The target is the anti-sigma factor antagonist from Amycolatopsis.

Target sequence: MTPQPPVPHPGSLSLSTHWPEPDVVVLSVAGDLDMLTSPQLSESLQKLLERSPRRIVVDLTKVDFLGSAGLAALVTAHERVESRESLRIVASARETQRAFQMTGLDELLALYPTAEAALADG

Starting minibinder sequence: SEEGEENSVRILIIERILRRMIEYYEEENGEDDEDVEEIKERIKQILSNKLNYEELLQKASEIYDEILEKLEKGEEN

The predicted pose of the binder on its target:
Amino acid sequence: MTPQPPVPHPGSLSLSTHWPEPDVVVLSVAGDLDMLTSPQLSESLQKLLERSPRRIVVDLTKVDFLGSAGLAALVTAHERVESRESLRIVASARETQRAFQMTGLDELLALYPTAEAALADG
Amino acid sequence: SEEGEENSVRILIIERILRRMIEYYEEENGEDDEDVEEIKERIKQILSNKLNYEELLQKASEIYDEILEKLEKGEEN
Repeated sequence: MTPQPPVPHPGSLSLSTHWPEPDVVVLSVAGDLDMLTSPQLSESLQKLLERSPRRIVVDLTKVDFLGSAGLAALVTAHERVESRESLRIVASARETQRAFQMTGLDELLALYPTAEAALADG
Repeated sequence: SEEGEENSVRILIIERILRRMIEYYEEENGEDDEDVEEIKERIKQILSNKLNYEELLQKASEIYDEILEKLEKGEEN
């Protein structure tokens, strides 16, 4: 059995949450969202959705790689919210914005250029 | 079953993503671009093979990475 060469993915993923209001949560995502790490994002989103927050902000600012598995996790979460604006995605990096534009998900998901914009009322 | 229905929905989402990616790439590079034609054929094969979710996701990730790389290179030229 030959060892596999170093693979640029799998990456590592860091997830953290904070609650700027009792019913508003920011899920901060750092690292790579690929097939190996995206289940962690899906699980975190599911747990947050079970609490029925008014708003979930998924902040992708520190994501280095946004793979199709990560995008699928976001769409699955979108399907579980009652309104599009309940799930807000922060996509500030050009590569991240292109990923949403290229897949057409910028038309489905509520995208914001900054966490400040995603947290504004409205 | 509900698990079967969720996997079917996830497959449709990935297939939608695949179709949108080639539409976007074609819009940026034109229908006659050799890379566009090659990627279209690969996506057609992926969609026709009735892959399970994990296989489809792996193939879609490979296409996704390749398209992103080609778009970056094209914009810098």

The structures here are modelled rather than measured, so read every effect on binding as a prediction drawn from them.

## Mutant 1

What does p.Met21Ile/p.Ala60Gln do in the binder's first and third helices?

Result: The modelled interaction gets weaker, and the starting design stays. Binder Met21 lay against target Met102 and Thr103, while Ala60 only grazed target Ser68. The mutant cannot be placed reliably, so its contacts are unknown. Branched isoleucine may fit less well than flexible methionine, or glutamine may be too large.

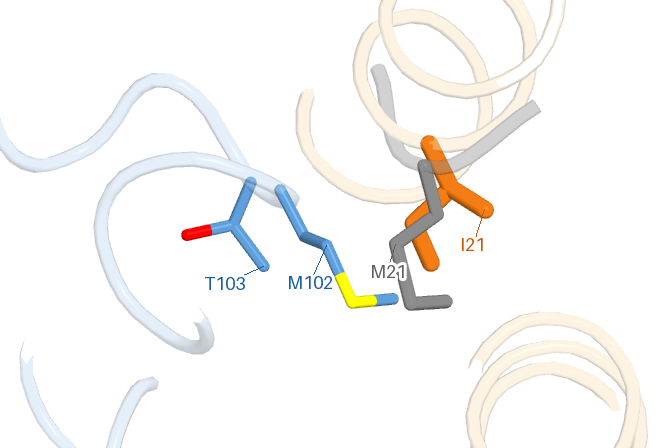
The p.Met21Ile site beside target Met102 and Thr103, with the old side chain gray, the new one orange and target residues blue. These views use one predicted model apiece and draw its polar contacts as dashes; the text follows the consensus of the predictions, so the two can differ.

## Mutant 2

How does p.Ile13Tyr/p.Ile17Gln/p.Tyr64Lys/p.Leu68Met fare?

Result: The modelled interaction becomes much weaker, with no dependable pose. Binder Tyr64 hydrogen-bonded to the backbone of target Leu66 and nestled among Gly67, Leu71, Ala99, Met102 and Thr103. Binder Ile13, Ile17 and Leu68 covered target Val75, Thr103 and Met102, respectively. Putting charged lysine and polar glutamine against this largely nonpolar surface is probably costly, though neither is tested alone.

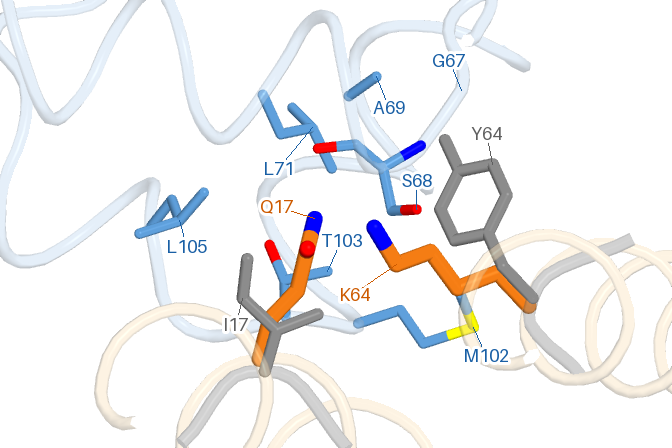
An overlay of p.Tyr64Lys/p.Ile17Gln near target Leu71, Met102 and Thr103.

## Mutant 3

What follows from p.Tyr64Val/p.Leu71Trp/p.Glu72Asn, all in helix 3?

Result: A weaker modelled interaction, with uncertain placement. Valine has neither the reach of binder Tyr64 nor a hydroxyl to offer the target backbone, which may explain the loss. Binder Leu71 and Glu72 also bordered target Arg98, so their replacements could contribute.

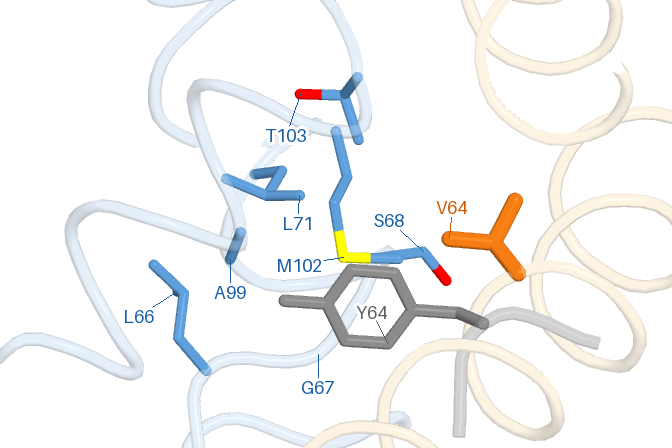
The p.Tyr64Val site among target Leu66, Leu71 and Met102.

## Mutant 4

What happens when p.Asp65Val/p.Glu72Gln removes two negative charges?

Result: The modelled interaction stays about the same, and the mutations are not kept. Binder Asp65 rested against target Phe65, which valine only brushes. The faint contact at binder position 72 moves from target Arg98 to Glu95. Neither charge seems essential in this pose.

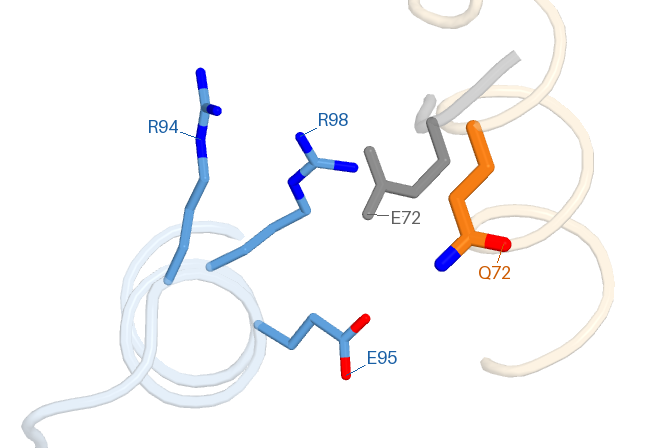
The p.Glu72Gln site with target Arg94, Glu95 and Arg98.

## Mutant 5

How does the binder respond to p.Arg16Tyr/p.Tyr24Arg/p.Leu57Met/p.Gln58Tyr?

Result: The modelled interaction weakens sharply, and no trustworthy pose emerges. Binder Tyr24 covered target Gln101 and Met102, and Leu57 met target Met35 and Ala69. Binder Arg16 and Gln58 made only glancing contacts. Arginine at 24 may lose useful ring packing and bring positive charge near target Arg98, but it is one change of four.

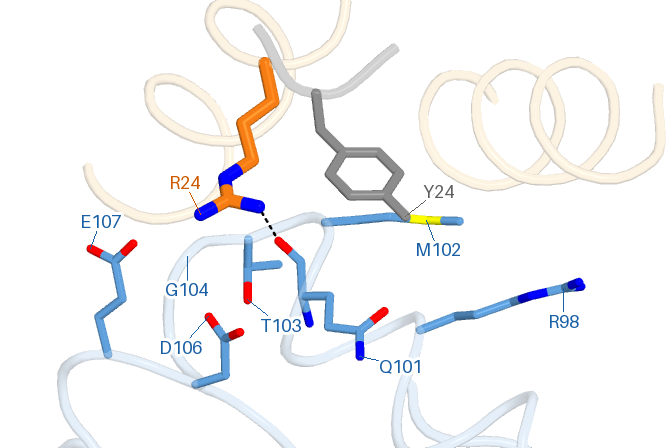
The p.Tyr24Arg site near target Arg98, Gln101 and Met102.

## Mutant 6

What comes of p.Ser61Phe/p.Leu68Met in helix 3?

Result: There is little change in the modelled interaction, so the starting design remains. Binder Ser61 hardly reached target Ser68, whereas phenylalanine lies against Ser68, Leu71, Ala72 and Val75. Binder Met68 keeps contact with target Met102 but not Arg98. The pose shifts, adding hydrogen bonds to target Ser68 and Glu79 while breaking the salt bridge from binder Glu75 to target Arg98. Gains and losses appear to cancel.

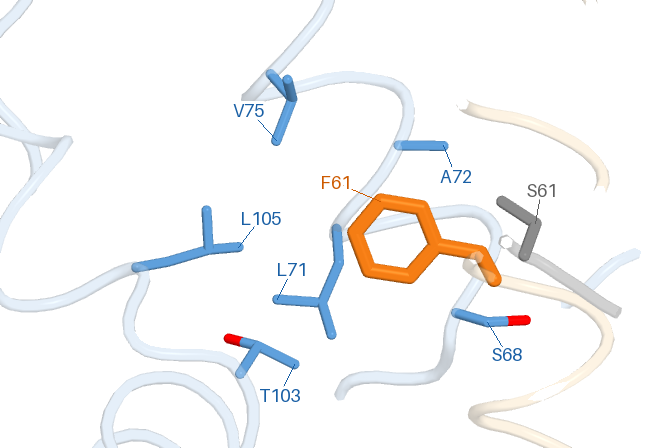
An overlay of p.Ser61Phe beside target Ser68, Leu71, Ala72 and Val75.

## Mutant 7

What is the effect of p.Gln58Arg/p.Ser61Tyr/p.Asp65His?

Result: The modelled interaction is weaker, and the pose is unresolved. These binder positions faced target Met35, Ser68 and Phe65, respectively, the first two only lightly. Phenylalanine was tolerated at 61, so a ring there is not sufficient explanation. Three larger side chains together may crowd this face of helix 3.

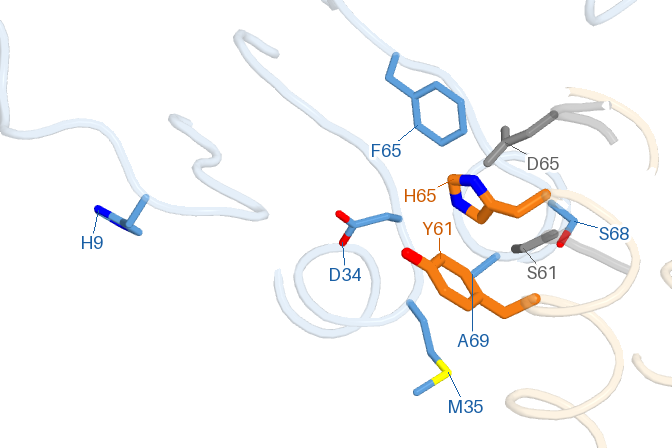
The p.Ser61Tyr/p.Asp65His sites near target Met35, Phe65 and Ser68.

## Mutant 8

Where does p.Ile14Arg/p.Glu75Gln lead?

Result: To a far weaker modelled interaction, without a credible pose. Glutamine cannot reproduce the salt bridge that binder Glu75, in the loop after helix 3, made to target Arg98. In helix 1, arginine replaces a nonpolar residue that skimmed target Ser68 and Ala72. Either change could be responsible.

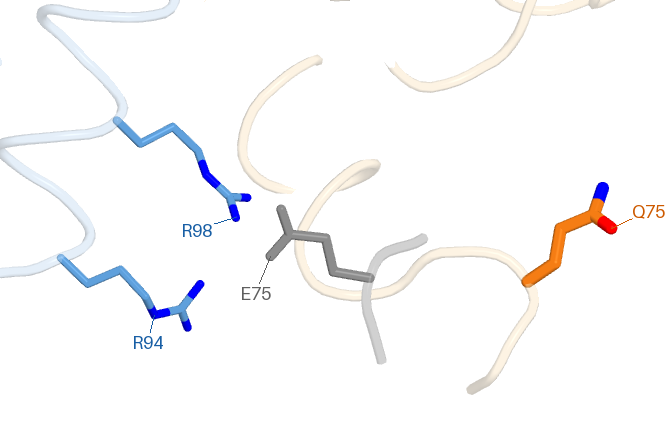
An overlay of p.Glu75Gln with target Arg94 and Arg98.

## Mutant 9

Does p.Arg16Val/p.Tyr53Leu make a difference?

Result: It weakens the modelled interaction and leaves the placement unclear. Binder Arg16 only grazed target Gly104, and Tyr53 had no lasting contact, so the interface does not explain this. An effect on the binder's own fold is possible.

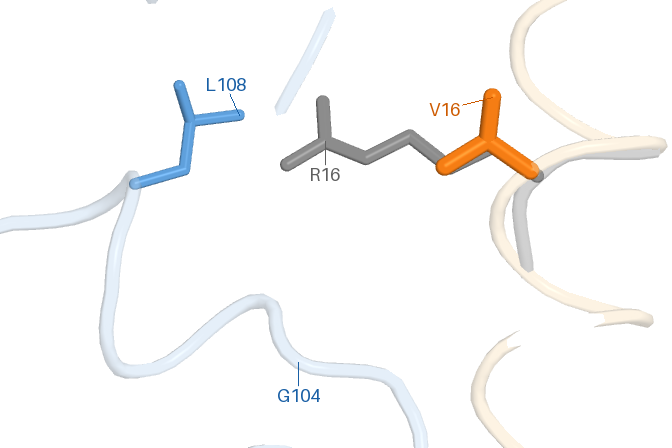
An overlay of p.Arg16Val near target Gly104 and Leu108.

## Mutant 10

How does p.Arg16Pro/p.Tyr24Phe/p.Glu54Asp/p.Glu72Pro turn out?

Result: The modelled interaction loses strength, and no pose is convincing. Phenylalanine preserves the ring that met target Gln101 and Met102, and the other positions had only marginal contacts. The prolines are likelier causes, since each falls in a binder helix and lacks the backbone NH that helical hydrogen bonding uses.

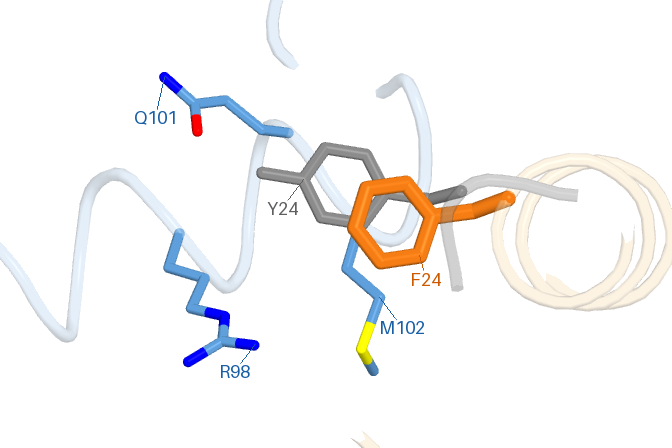
The p.Tyr24Phe site beside target Arg98, Gln101 and Met102.

## Mutant 11

What does p.Arg16Pro/p.Glu54Leu/p.Leu57Met do?

Result: The modelled interaction gets much weaker, and the binder has no settled position. Proline may again distort helix 1. Binder Glu54 and Leu57 both faced target Met35, with Leu57 also meeting Ala69. Their replacements are nonpolar and could suit that patch, but any benefit is hidden here.

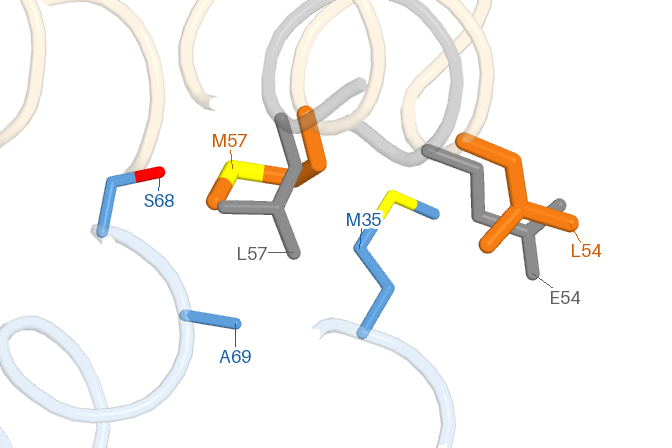
An overlay of p.Leu57Met/p.Glu54Leu near target Met35, Ser68 and Ala69.

## Mutant 12

What happens with two new rings, p.Arg16Phe/p.Asp65Phe?

Result: A weaker modelled interaction follows, with no reliable pose. Binder Arg16 sat at the edge near target Gly104, and binder Asp65 lay against target Phe65. Valine was tolerated at binder position 65, so bulk seems a likelier problem there than lost charge. Losing Arg16 may also matter.

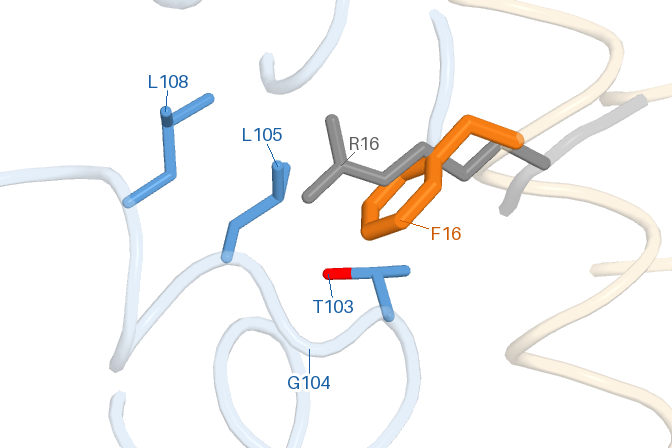
The p.Arg16Phe site with target Gly104, Leu105 and Leu108.

## Mutant 13

How does p.Met21Glu/p.Tyr64Leu compare with the best design so far?

Result: Its modelled interaction is far weaker, and it cannot be positioned with confidence. Both original binder residues covered target Met102 and Thr103. Glutamate would bring a charge to that patch, while leucine gives up the tyrosine's ring and its hydrogen bond to target Leu66. Both changes plausibly undermine the interface's centre.

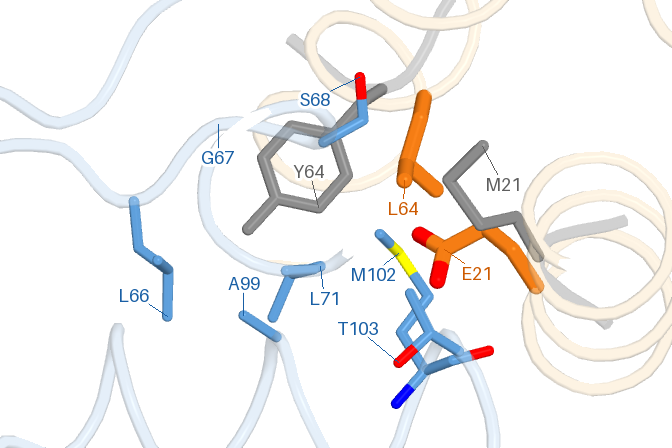
An overlay of p.Tyr64Leu/p.Met21Glu around target Leu66, Met102 and Thr103.

## Mutant 14

What is the outcome of p.Ile13Met/p.Arg20Tyr/p.Ser61Val?

Result: The modelled interaction drops steeply in strength, leaving the pose in doubt. Binder Arg20 lay along target Thr103 and Gly104 and formed a salt bridge with Glu107, which tyrosine cannot do. That is one possible cause, alongside the changes facing target Val75 and Ser68.

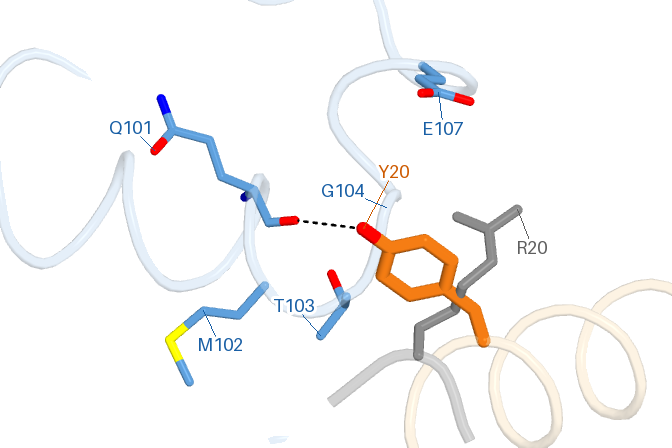
The p.Arg20Tyr site near target Thr103, Gly104 and Glu107.

## Mutant 15

What comes of p.Tyr25Leu/p.Glu75Asp?

Result: The modelled interaction gets much stronger, and this becomes the best design so far. Binder Glu75 paired with target Arg98, while the shorter aspartate pairs with both Arg94 and Arg98. Binder Asp65 gains hydrogen bonds to the side chain and backbone of target Ser68, although binder Met21 leaves target Thr103 and Tyr24 leaves Gln101. The new polar contacts may account for the gain. Neither residue at binder position 25 makes steady contact here, but an indirect role remains possible.

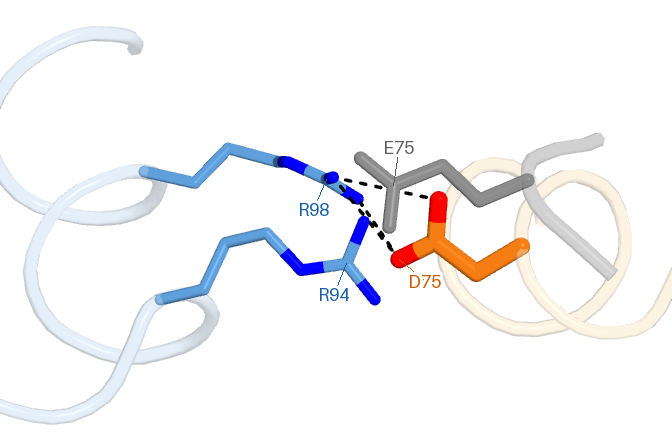
An overlay of p.Glu75Asp with target Arg94 and Arg98.

## Mutant 16

On this new background, what does p.Met21Val/p.Leu68Trp do?

Result: The modelled interaction is much weaker, with no clear pose, and mutant 15 stays. In that design, binder Met21 meets target Met102 and binder Leu68 meets target Phe65. Valine may be too short for the first contact and tryptophan too bulky for the second.

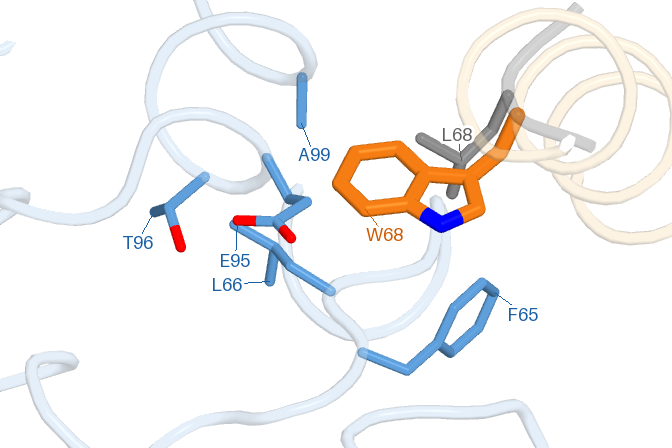
The p.Leu68Trp site among target Phe65, Leu66 and Ala99.

## Mutant 17

How does p.Ile13Phe/p.Leu68Gln/p.Leu71Gly/p.Glu72Lys fare?

Result: The modelled interaction strengthens, and all four mutations carry forward. Binder Ile13 had lost steady contact, but phenylalanine reaches the nonpolar target residues Val75, Leu105 and Leu108. Binder Lys72 forms a salt bridge with target Asp32 and joins binder Gln68 and Glu69 around target Phe65.

The new ring and charge pairing probably outweigh the costs. Binder Gly71 gives up contact with target Arg98, binder Arg10 and Ile17 lose target Glu79 and Leu105, and binder Asp75 comes near the like-charged target Glu95.

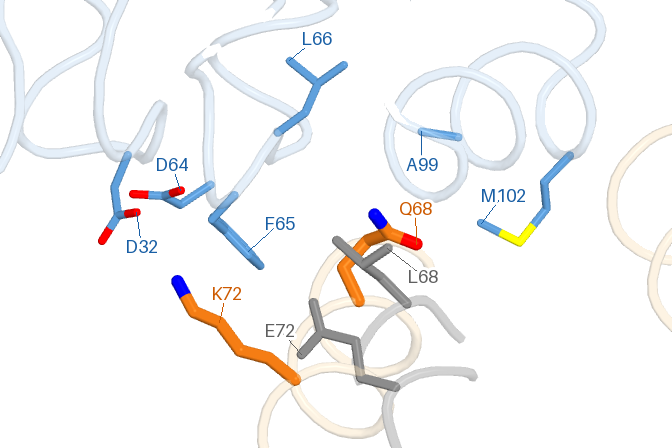
The p.Leu68Gln/p.Glu72Lys sites near target Asp32, Asp64 and Phe65.

## Mutant 18

What follows from p.Phe13Met/p.Ser61His/p.Lys72Met?

Result: A much weaker modelled interaction, so mutant 17 remains the best design so far. Binder Met13 retains target Val75 but loses Leu105 and Leu108, and binder Met72 loses both target Asp32 and Phe65. As the pose shifts, binder Gln68 and Glu69 also leave that ring, and binder Met21 loses its backbone hydrogen bond to target Met102. A hydrogen bond from binder His61 to target Ser68 and a restored salt bridge to target Glu79 apparently cannot compensate.

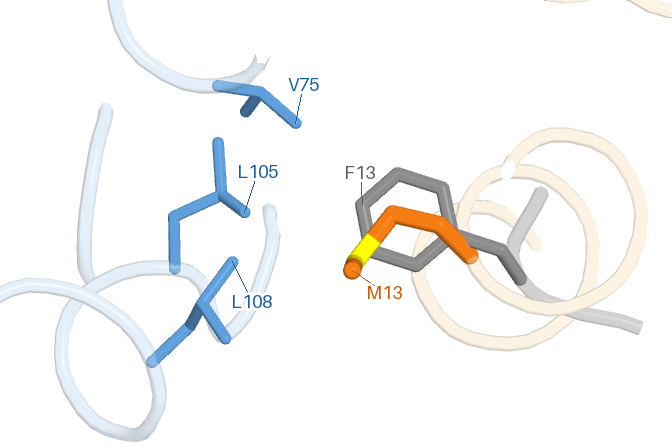
The p.Phe13Met site beside target Val75, Leu105 and Leu108.

## Mutant 19

What does p.Glu37Val/p.Glu38Lys/p.Glu69Arg do in helices 2 and 3?

Result: The modelled interaction gets stronger, and the mutations are kept. Binder positions 37 and 38 make no steady target contact before or after, and Arg69 rests against target Phe65 as glutamate did. Binder Gln68 gains a hydrogen bond to target Arg98, and binder Asp75 no longer crowds target Glu95. A less negative binder may suit the acidic target residues near Phe65, though no single mutation can be credited.

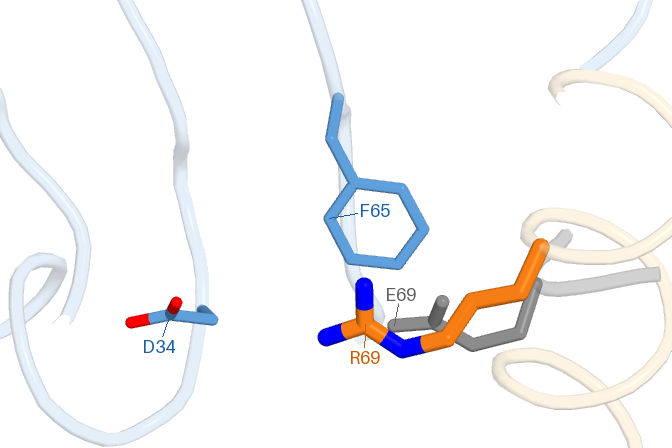
The p.Glu69Arg site with target Asp34 and Phe65.

## What this target wants

Mutant 19, which includes the mutations of mutants 15 and 17, is the best design overall. Its pose is confidently modelled, and its predicted interaction is far stronger than the starting design's.

Final sequence: SEEGEENSVRILFIERILRRMIEYLEEENGEDDEDVVKIKERIKQILSNKLNYEELLQKASEIYDEIQRKGKKGDEN

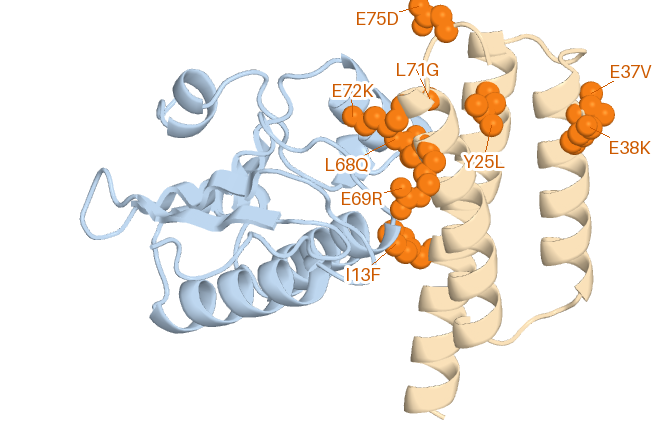
The whole final complex, with the target pale blue, the binder pale orange and side chains that differ from the start as orange spheres.

The predictions favor nonpolar cover for target Met102 and Thr103, supplied by binder Ile17, Met21, Tyr24, Leu25, Ile67 and the long side chain of Arg20. They favor tyrosine at binder position 64, which lies against that patch and target Leu71 while hydrogen-bonding to the Leu66 backbone. Phenylalanine at binder position 13 extends the cover to target Leu105 and Leu108.

Around this centre, the models favor polar partners: binder Asp65 for target Ser68, and binder Glu28 and Gln68 for target Arg98. Long side chains at binder positions 68, 69 and 72 surround target Phe65, with positive charge at the last two. Asp75 and Lys72 both arrive with predicted gains, although their salt bridges are not among the final design's contacts.

The predictions discourage replacing binder Tyr64 or Met21, putting charge against the nonpolar centre, placing proline in helices and removing the acid at binder position 75. Every mutant that replaces binder Arg16 or Arg20 is also predicted to be weaker. Because the mutations all come in groups, these preferences are inferences rather than isolated effects.